Interviewer: What surface does this minibinder cover on its target, a DUF302 domain-containing protein from Acinetobacter?

The target sequence is MKKIFLSSLILFLSSSTFAANCSITYKASETLSSAIEKEGFTFDNYEKLCQRLKQNNAGVSFSTVSQISPYQTTAAVVISLYPIGKIGMTSATTNWIRYDESRTTNAQKSTLYGVAMAGLNDLADDKNQLALMLKQVSEIRTGTK

The starting binder is GKKIIDYAKIPDDPEENKEFMRLMKDVIEELPDDPSEETLDLLRKAFGEIFMKEYEEYKRENQ

Computed backbone of the complex, before any changes:
């Protein structure tokens, strides 16, 4: 028992250490990329989404817009997936809109980052949409369309 | 309400729908006169298909 337990613990700890860090591969505007490099990915379902993407060798493509009006800051994101190392993106997407009553340049950047994180978290929780998009990644990779 | 509000789709609740439509019209009003096709496509995907209807109506009213 003690010998088997110790061996199992050692192997388990080693496996956990190698798998502890998961990194999402992505494409984004310079502004959004800068925010992600500085803040990281800060959404509750990070590990779940990251593992699903890694298992499928998939990256995230962000299309974003933000603007300041006389009334508010608005940001929108459209999230696609893509097969890493191939040309193409999913036609299925996840989208999210956020606004903030603040009308500063700092609010614009934080709203843009926030909408991207909200979109990723929503995708991570939407098992049907995520499965659809990952199926499309596989179809692009294999050339079936 | 909150100072930060999120939408994933057009809300079913009548009062939230009114606020969503107001937000969309505000975004349309602040667009440049000749926005890129890329920007319009992004907004159409984000706000939903009604975006193009509201955008075209705005353009017609302000020609």
């Amino acid at each position: 028992m003690k010998k088997i337990f110790l061996s199992s613990l050692i192997l388990f700890l080693s496996s956990s250490t190698f798998a502890a860090n998961c990194s999402i591969t992505y494409k984004a505007s310079e502004t959004l990329s800068s925010a992600i490099e500085k803040e990281g990915f800060t959404f509750d379902n990070y590990e779940k989404l990251c593992q699903r993407l890694k298992q499928n060798n998939a990256g995230v493509s962000f299309s974003t817009v933000s603007q300041i009006s006389p009334y508010q800051t608005t940001a929108a994101v459209v999230i696609s997936l893509y097969p890493i190392g191939k040309i193409g993106m999913t036609s299925a997407t996840t989208n999210w809109i956020r606004y903030d009553e603040s009308r500063t340049t700092n609010a614009q950047k934080s709203t843009l980052y926030g909408v991207a994180m909200a979109g990723l978290n929503d995708l991570a929780d939407d098992k049907n949409q995520l499965a659809l998009m990952l199926k499309q990644v596989s179809e692009i990779r294999t050339g079936t369309k | 309400g909150k100072k930060i509000i999120d939408y994933a789709k057009i809300p079913d609740d009548p009062e939230e729908n009114k606020e969503f439509m107001r937000l969309m019209k505000d975004v349309i009003e602040e667009l440049p006169d000749d926005p890129s096709e890329e920007t319009l496509d992004l907004l159409r995907k984000a706000f939903g298909e009604i975006f193009m209807k509201e955008y075209e109506e705005y353009k017609r009213e302000n020609q």

Designer: It covers the face and edge of a beta sheet. Two binder helices lie across the face, while a short binder strand pairs with the target strand carrying Ile97 and Tyr99. All structures and outcomes here are predictions, untested by experiment. Each variant is built on and compared with the reference, the best design so far.

Interviewer: What do the binder substitutions I5L and D6E do?

Designer: They are predicted to weaken binding. In the starting strand, Ile5 pairs with target Tyr99 and Asp6 forms a salt bridge with target Arg98. The variant cannot be placed reliably, so the cause is unclear.

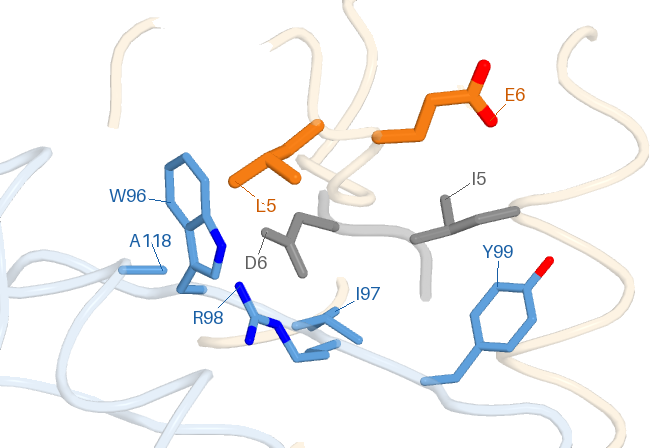
I5L and D6E, overlaid on the reference pose near target Arg98 and Tyr99, with old side chains gray, new ones orange and target residues blue. Each close-up shows one of several predicted models, with close polar atoms joined by dashes; the text counts only contacts that most of the models share.

Interviewer: And L42I, in the second helix?

Designer: The modelled interface improves greatly, making this the reference. Like leucine, Ile42 rests against target Ser63, Thr64, Val65 and Val78, and binder Thr39 now reaches Val65 too. Branching nearer the backbone may fit this patch more snugly.

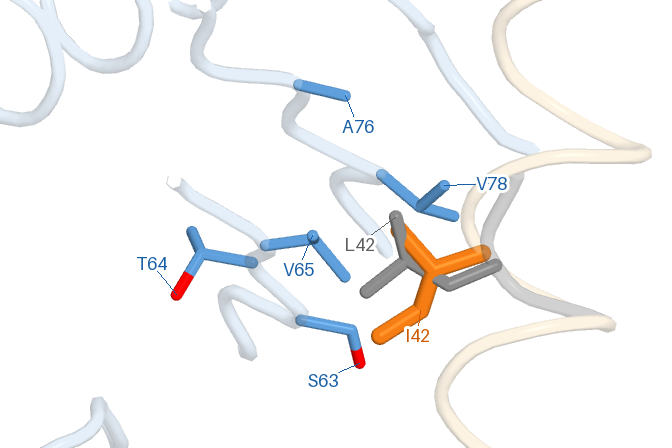
L42I against target Ser63, Thr64, Val65 and Val78.

Interviewer: What about D6N with K45D?

Designer: That variant ranks lower. Neutral Asn6 loses the salt bridge to target Arg98, and the strand pairing loosens, while Asp45 keeps lysine's contacts with target Val78 and Asn95. This suggests position 6 is responsible, without isolating it.

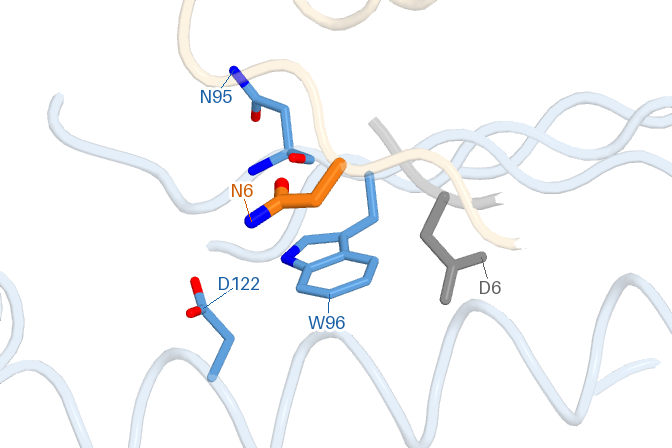
D6N near target Asn95 and Trp96, with the old binder overlaid on the new pose.

Interviewer: How do L23V and F47H fare?

Designer: The ranking is essentially unchanged, so the reference stays. In the first helix, the shorter Val23 loses target Thr74 but keeps Gln72 and Tyr99. In the second, His47 meets target Ile97 as phenylalanine does.

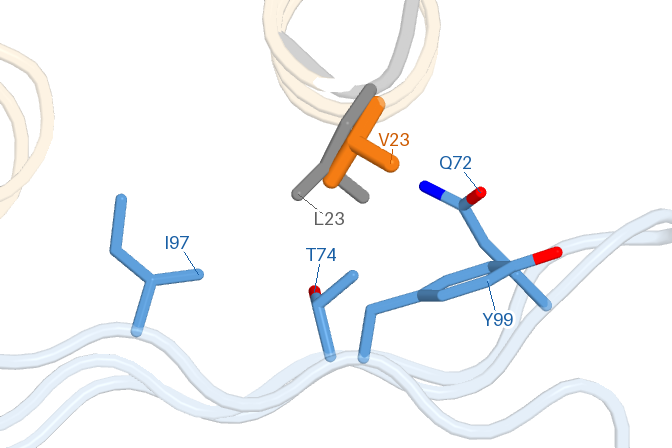
L23V beside target Gln72, Thr74 and Tyr99.

Interviewer: And Y7R with F20Y?

Designer: The pair is computed to be about neutral and is not kept. Arg7 gives up tyrosine's backbone bond to target Ile97 and its packing against Tyr99, and binder position 20 also loses hold of Ile97. The contacts don't explain why this is tolerated.

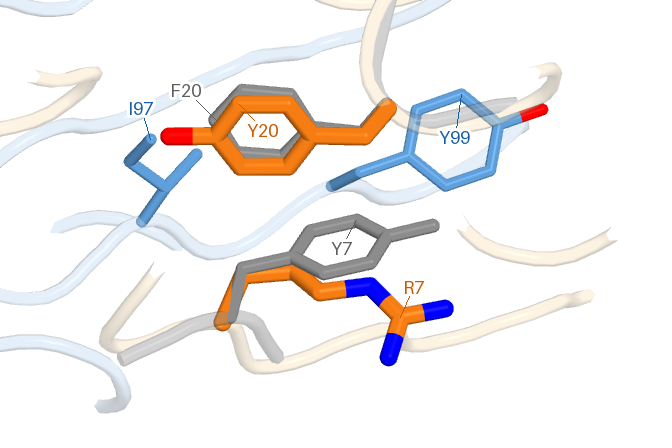
Y7R and F20Y near target Ile97 and Tyr99.

Interviewer: What happens with E30V and I42H?

Designer: The modelled interface deteriorates sharply, leaving no dependable placement. In the reference, Glu30 lies against target Ser69 and Pro70, and Ile42 covers the target's valine patch. Polar histidine plausibly suits those valines poorly, though E30V may contribute.

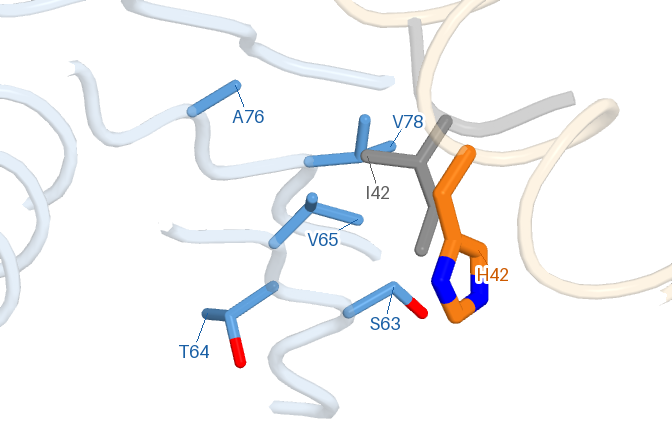
I42H by target Ser63, Val65 and Val78.

Interviewer: What about I5K and A8G?

Designer: They are predicted to strengthen binding, and both join the reference. Lys5 preserves the backbone bond and packing with target Tyr99, presumably packing through its long hydrocarbon stem. Gly8, in a loop, largely lets go of target Trp96, which gains a hydrogen bond from binder Asp6. Either substitution could be responsible.

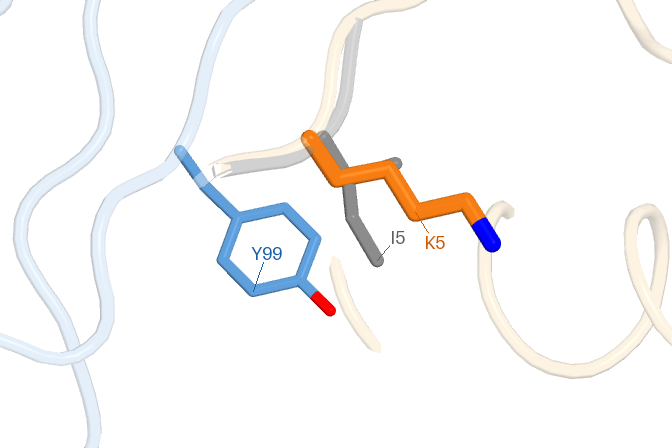
I5K beside target Tyr99.

Interviewer: And A46G with F47L?

Designer: This ranks far lower. Both original second-helix residues touch target Ile97; Leu47 still does, but Gly46 hardly reaches it, and binder Phe20 loses it too. Glycine removes a methyl group and tends to destabilize helices, which may loosen this hydrophobic cluster.

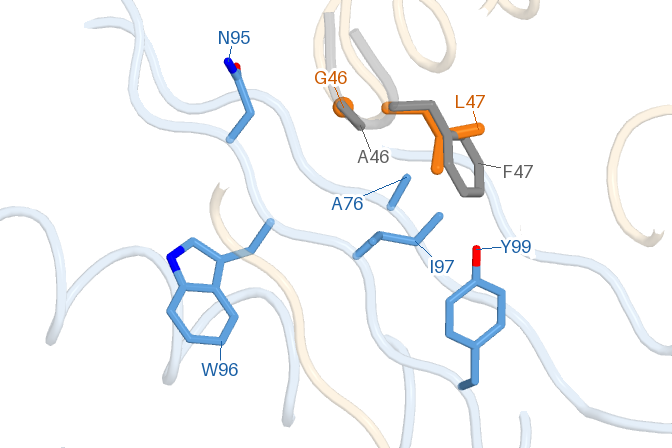
A46G and F47L around target Asn95 and Ile97.

Interviewer: How about K2S and Y7F?

Designer: The modelled interaction gets stronger, and this becomes the reference. Where Lys2 only grazes target Glu101, Ser2 hydrogen-bonds to Asp100 and Ser102 in that loop. Phe7 retains tyrosine's contacts with target Ile97 and Tyr99, so the hydroxyl seems dispensable.

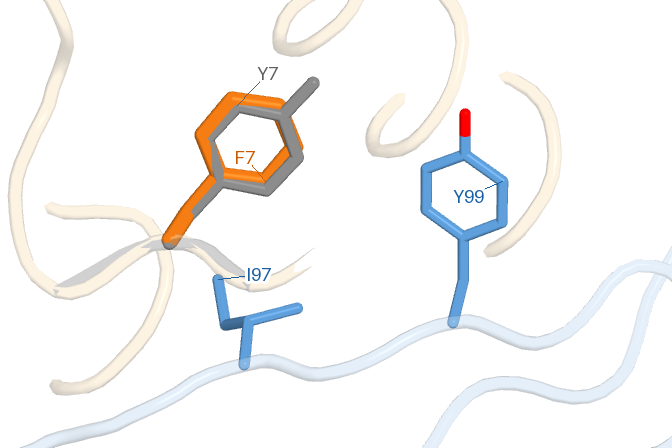
Y7F against target Ile97 and Tyr99.

Interviewer: What do D6P and F7Y do?

Designer: They are computed to be strongly unfavorable. Pro6 loses the salt bridge to target Arg98 and the hydrogen bond to Trp96, Tyr7 makes no stable contact, and the backbone pairing comes apart. Since tyrosine pairs normally in earlier references, proline, a poor strand former, is the likelier cause.

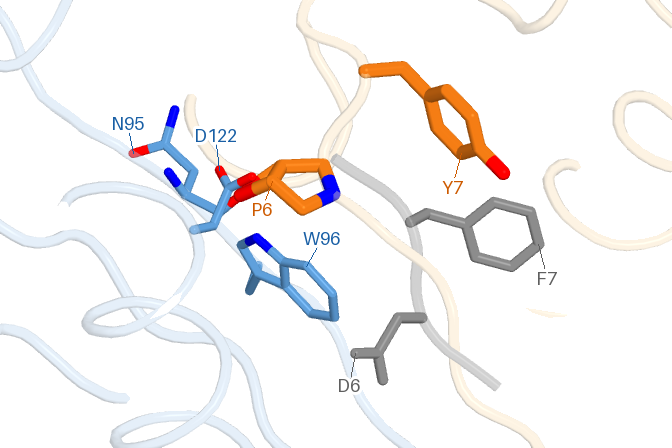
D6P and F7Y near target Asn95 and Trp96, with the old binder overlaid on the new pose.

Interviewer: And L31N with I42H?

Designer: Predicted binding weakens greatly, and the binder's position becomes uncertain. Leu31, in a loop, only brushes target Gln67, so suspicion again falls on histidine replacing isoleucine against the target's valines.

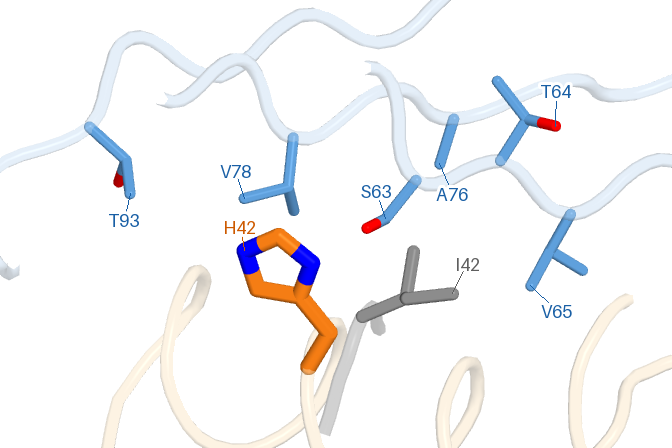
I42H, overlaid on the reference pose near target Val65 and Val78.

Interviewer: What about K5I with F7L?

Designer: The modelled interaction gets much weaker. Ile5 still touches target Tyr99 but loses its backbone bond there, while Leu7 keeps its bond to target Ile97 but no longer reaches Tyr99. Loosening both holds on that tyrosine may explain the drop.

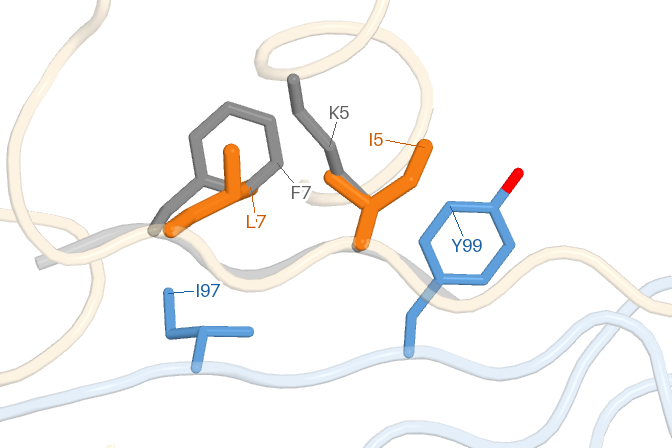
K5I and F7L beside target Ile97 and Tyr99.

Interviewer: And K5I with D6E?

Designer: That combination ranks lower. Ile5 keeps lysine's contacts, and Glu6 keeps the salt bridge to target Arg98 but loses the hydrogen bond to Trp96. Binder Phe7 also slips off target Tyr99. Side-chain length may matter alongside charge at position 6, though K5I could share the blame.

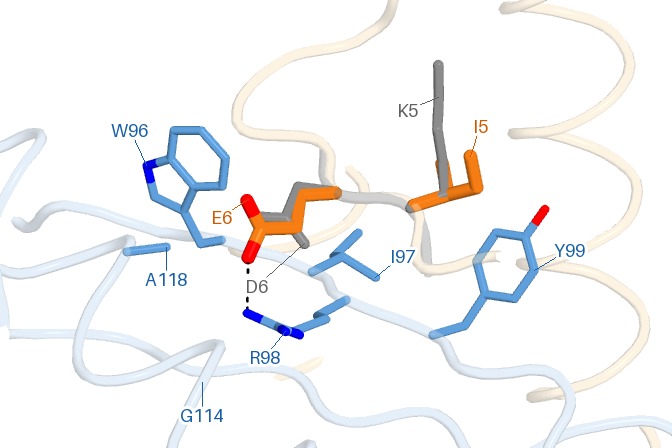
K5I and D6E near target Trp96, Arg98 and Tyr99.

Interviewer: How do I4L and F7L fare?

Designer: The modelled interface deteriorates. Leu4 keeps target Arg98 but loses Asp100, and Leu7 packs against target Ile97 instead of Tyr99. The second helix sheds contacts too, and a new salt bridge from binder Lys9 to target Asp122 apparently cannot compensate.

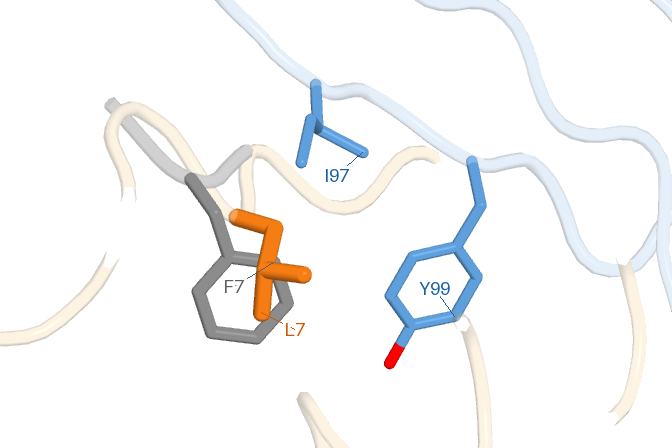
F7L near target Ile97 and Tyr99.

Interviewer: What happens with L31H and T39I?

Designer: They are predicted to weaken binding substantially. The binder shifts: position 31 moves from near target Gln67 to Trp96 and Ile97, and position 39 leaves target Val65. Histidine's new contacts seem to come at the expense of several made by the binder strand.

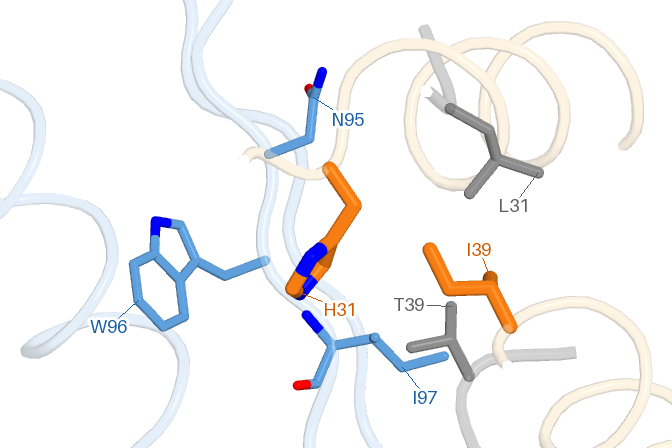
L31H and T39I near target Trp96 and Ile97, with the old binder overlaid on the new pose.

Interviewer: And K3G with I42M?

Designer: The variant ranks much lower. Gly3 loses lysine's hydrogen bonds to target Tyr99 and Glu101. Met42 covers the same patch as isoleucine and adds target Ala76. A floppier terminus or a poorer methionine fit could each be the reason.

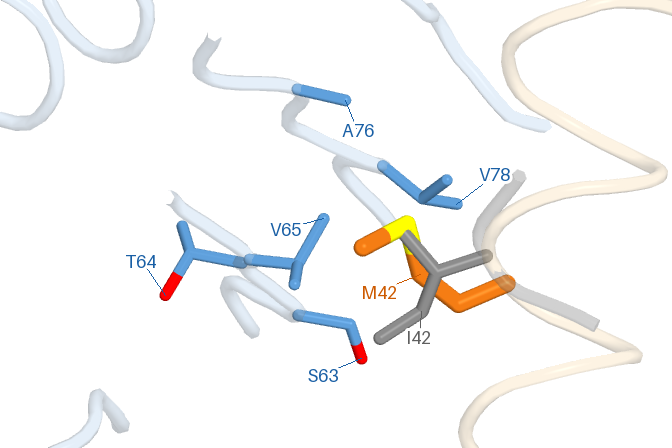
I42M against target Val65, Ala76 and Val78.

Interviewer: What about E30S and A46V?

Designer: Predicted binding is about the same, and neither is kept. Ser30 mostly withdraws from target Gln67, Ser69 and Pro70, while the larger Val46 adds target Ala76 and Asn95 to alanine's Ile97 contact. The effects may cancel, or both may be small.

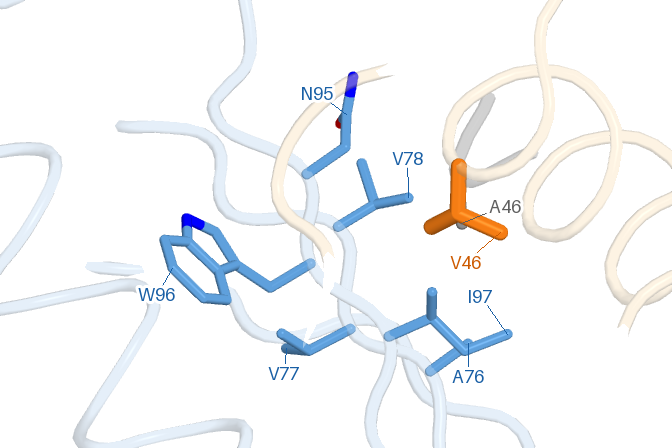
A46V among target Ala76, Asn95 and Ile97.

Interviewer: Which design is best overall?

Designer: The one carrying K2S, I5K, Y7F, A8G and L42I. It ranks far above the start, with a confidently predicted interface.

Its sequence is GSKIKDFGKIPDDPEENKEFMRLMKDVIEELPDDPSEETLDILRKAFGEIFMKEYEEYKRENQ

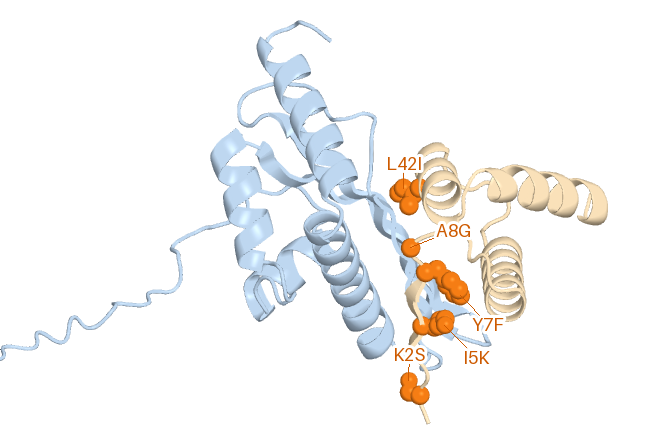
The final complex, with the target pale blue, the binder pale orange and side chains that differ from the start as orange spheres.

Interviewer: So what does this target want from a binder?

Designer: On the sheet's face, the predictions favor isoleucine at binder position 42, against target Val65 and Val78. That is the only substitution assessed alone, so the rest is more tentative. Target Ile97 appears to suit a small hydrophobic residue at binder position 46, alanine or valine, beside a ring at 47.

Along the edge, they favor backbone pairing from binder positions 3, 5 and 7 to target Glu101, Tyr99 and Ile97. The preferred binder has Ser2 hydrogen-bonding to the target loop, lysines at 3 and 5, Ile4 for packing, the short acidic Asp6 engaging target Trp96 and Arg98, and Phe7 against target Tyr99.

They disfavor variants with histidine or methionine at 42, glycine at 3 or 46, leucine at 7, or proline, asparagine or glutamate at 6. Extra contacts seem to count for little when the strand pairing or helix packing loosens.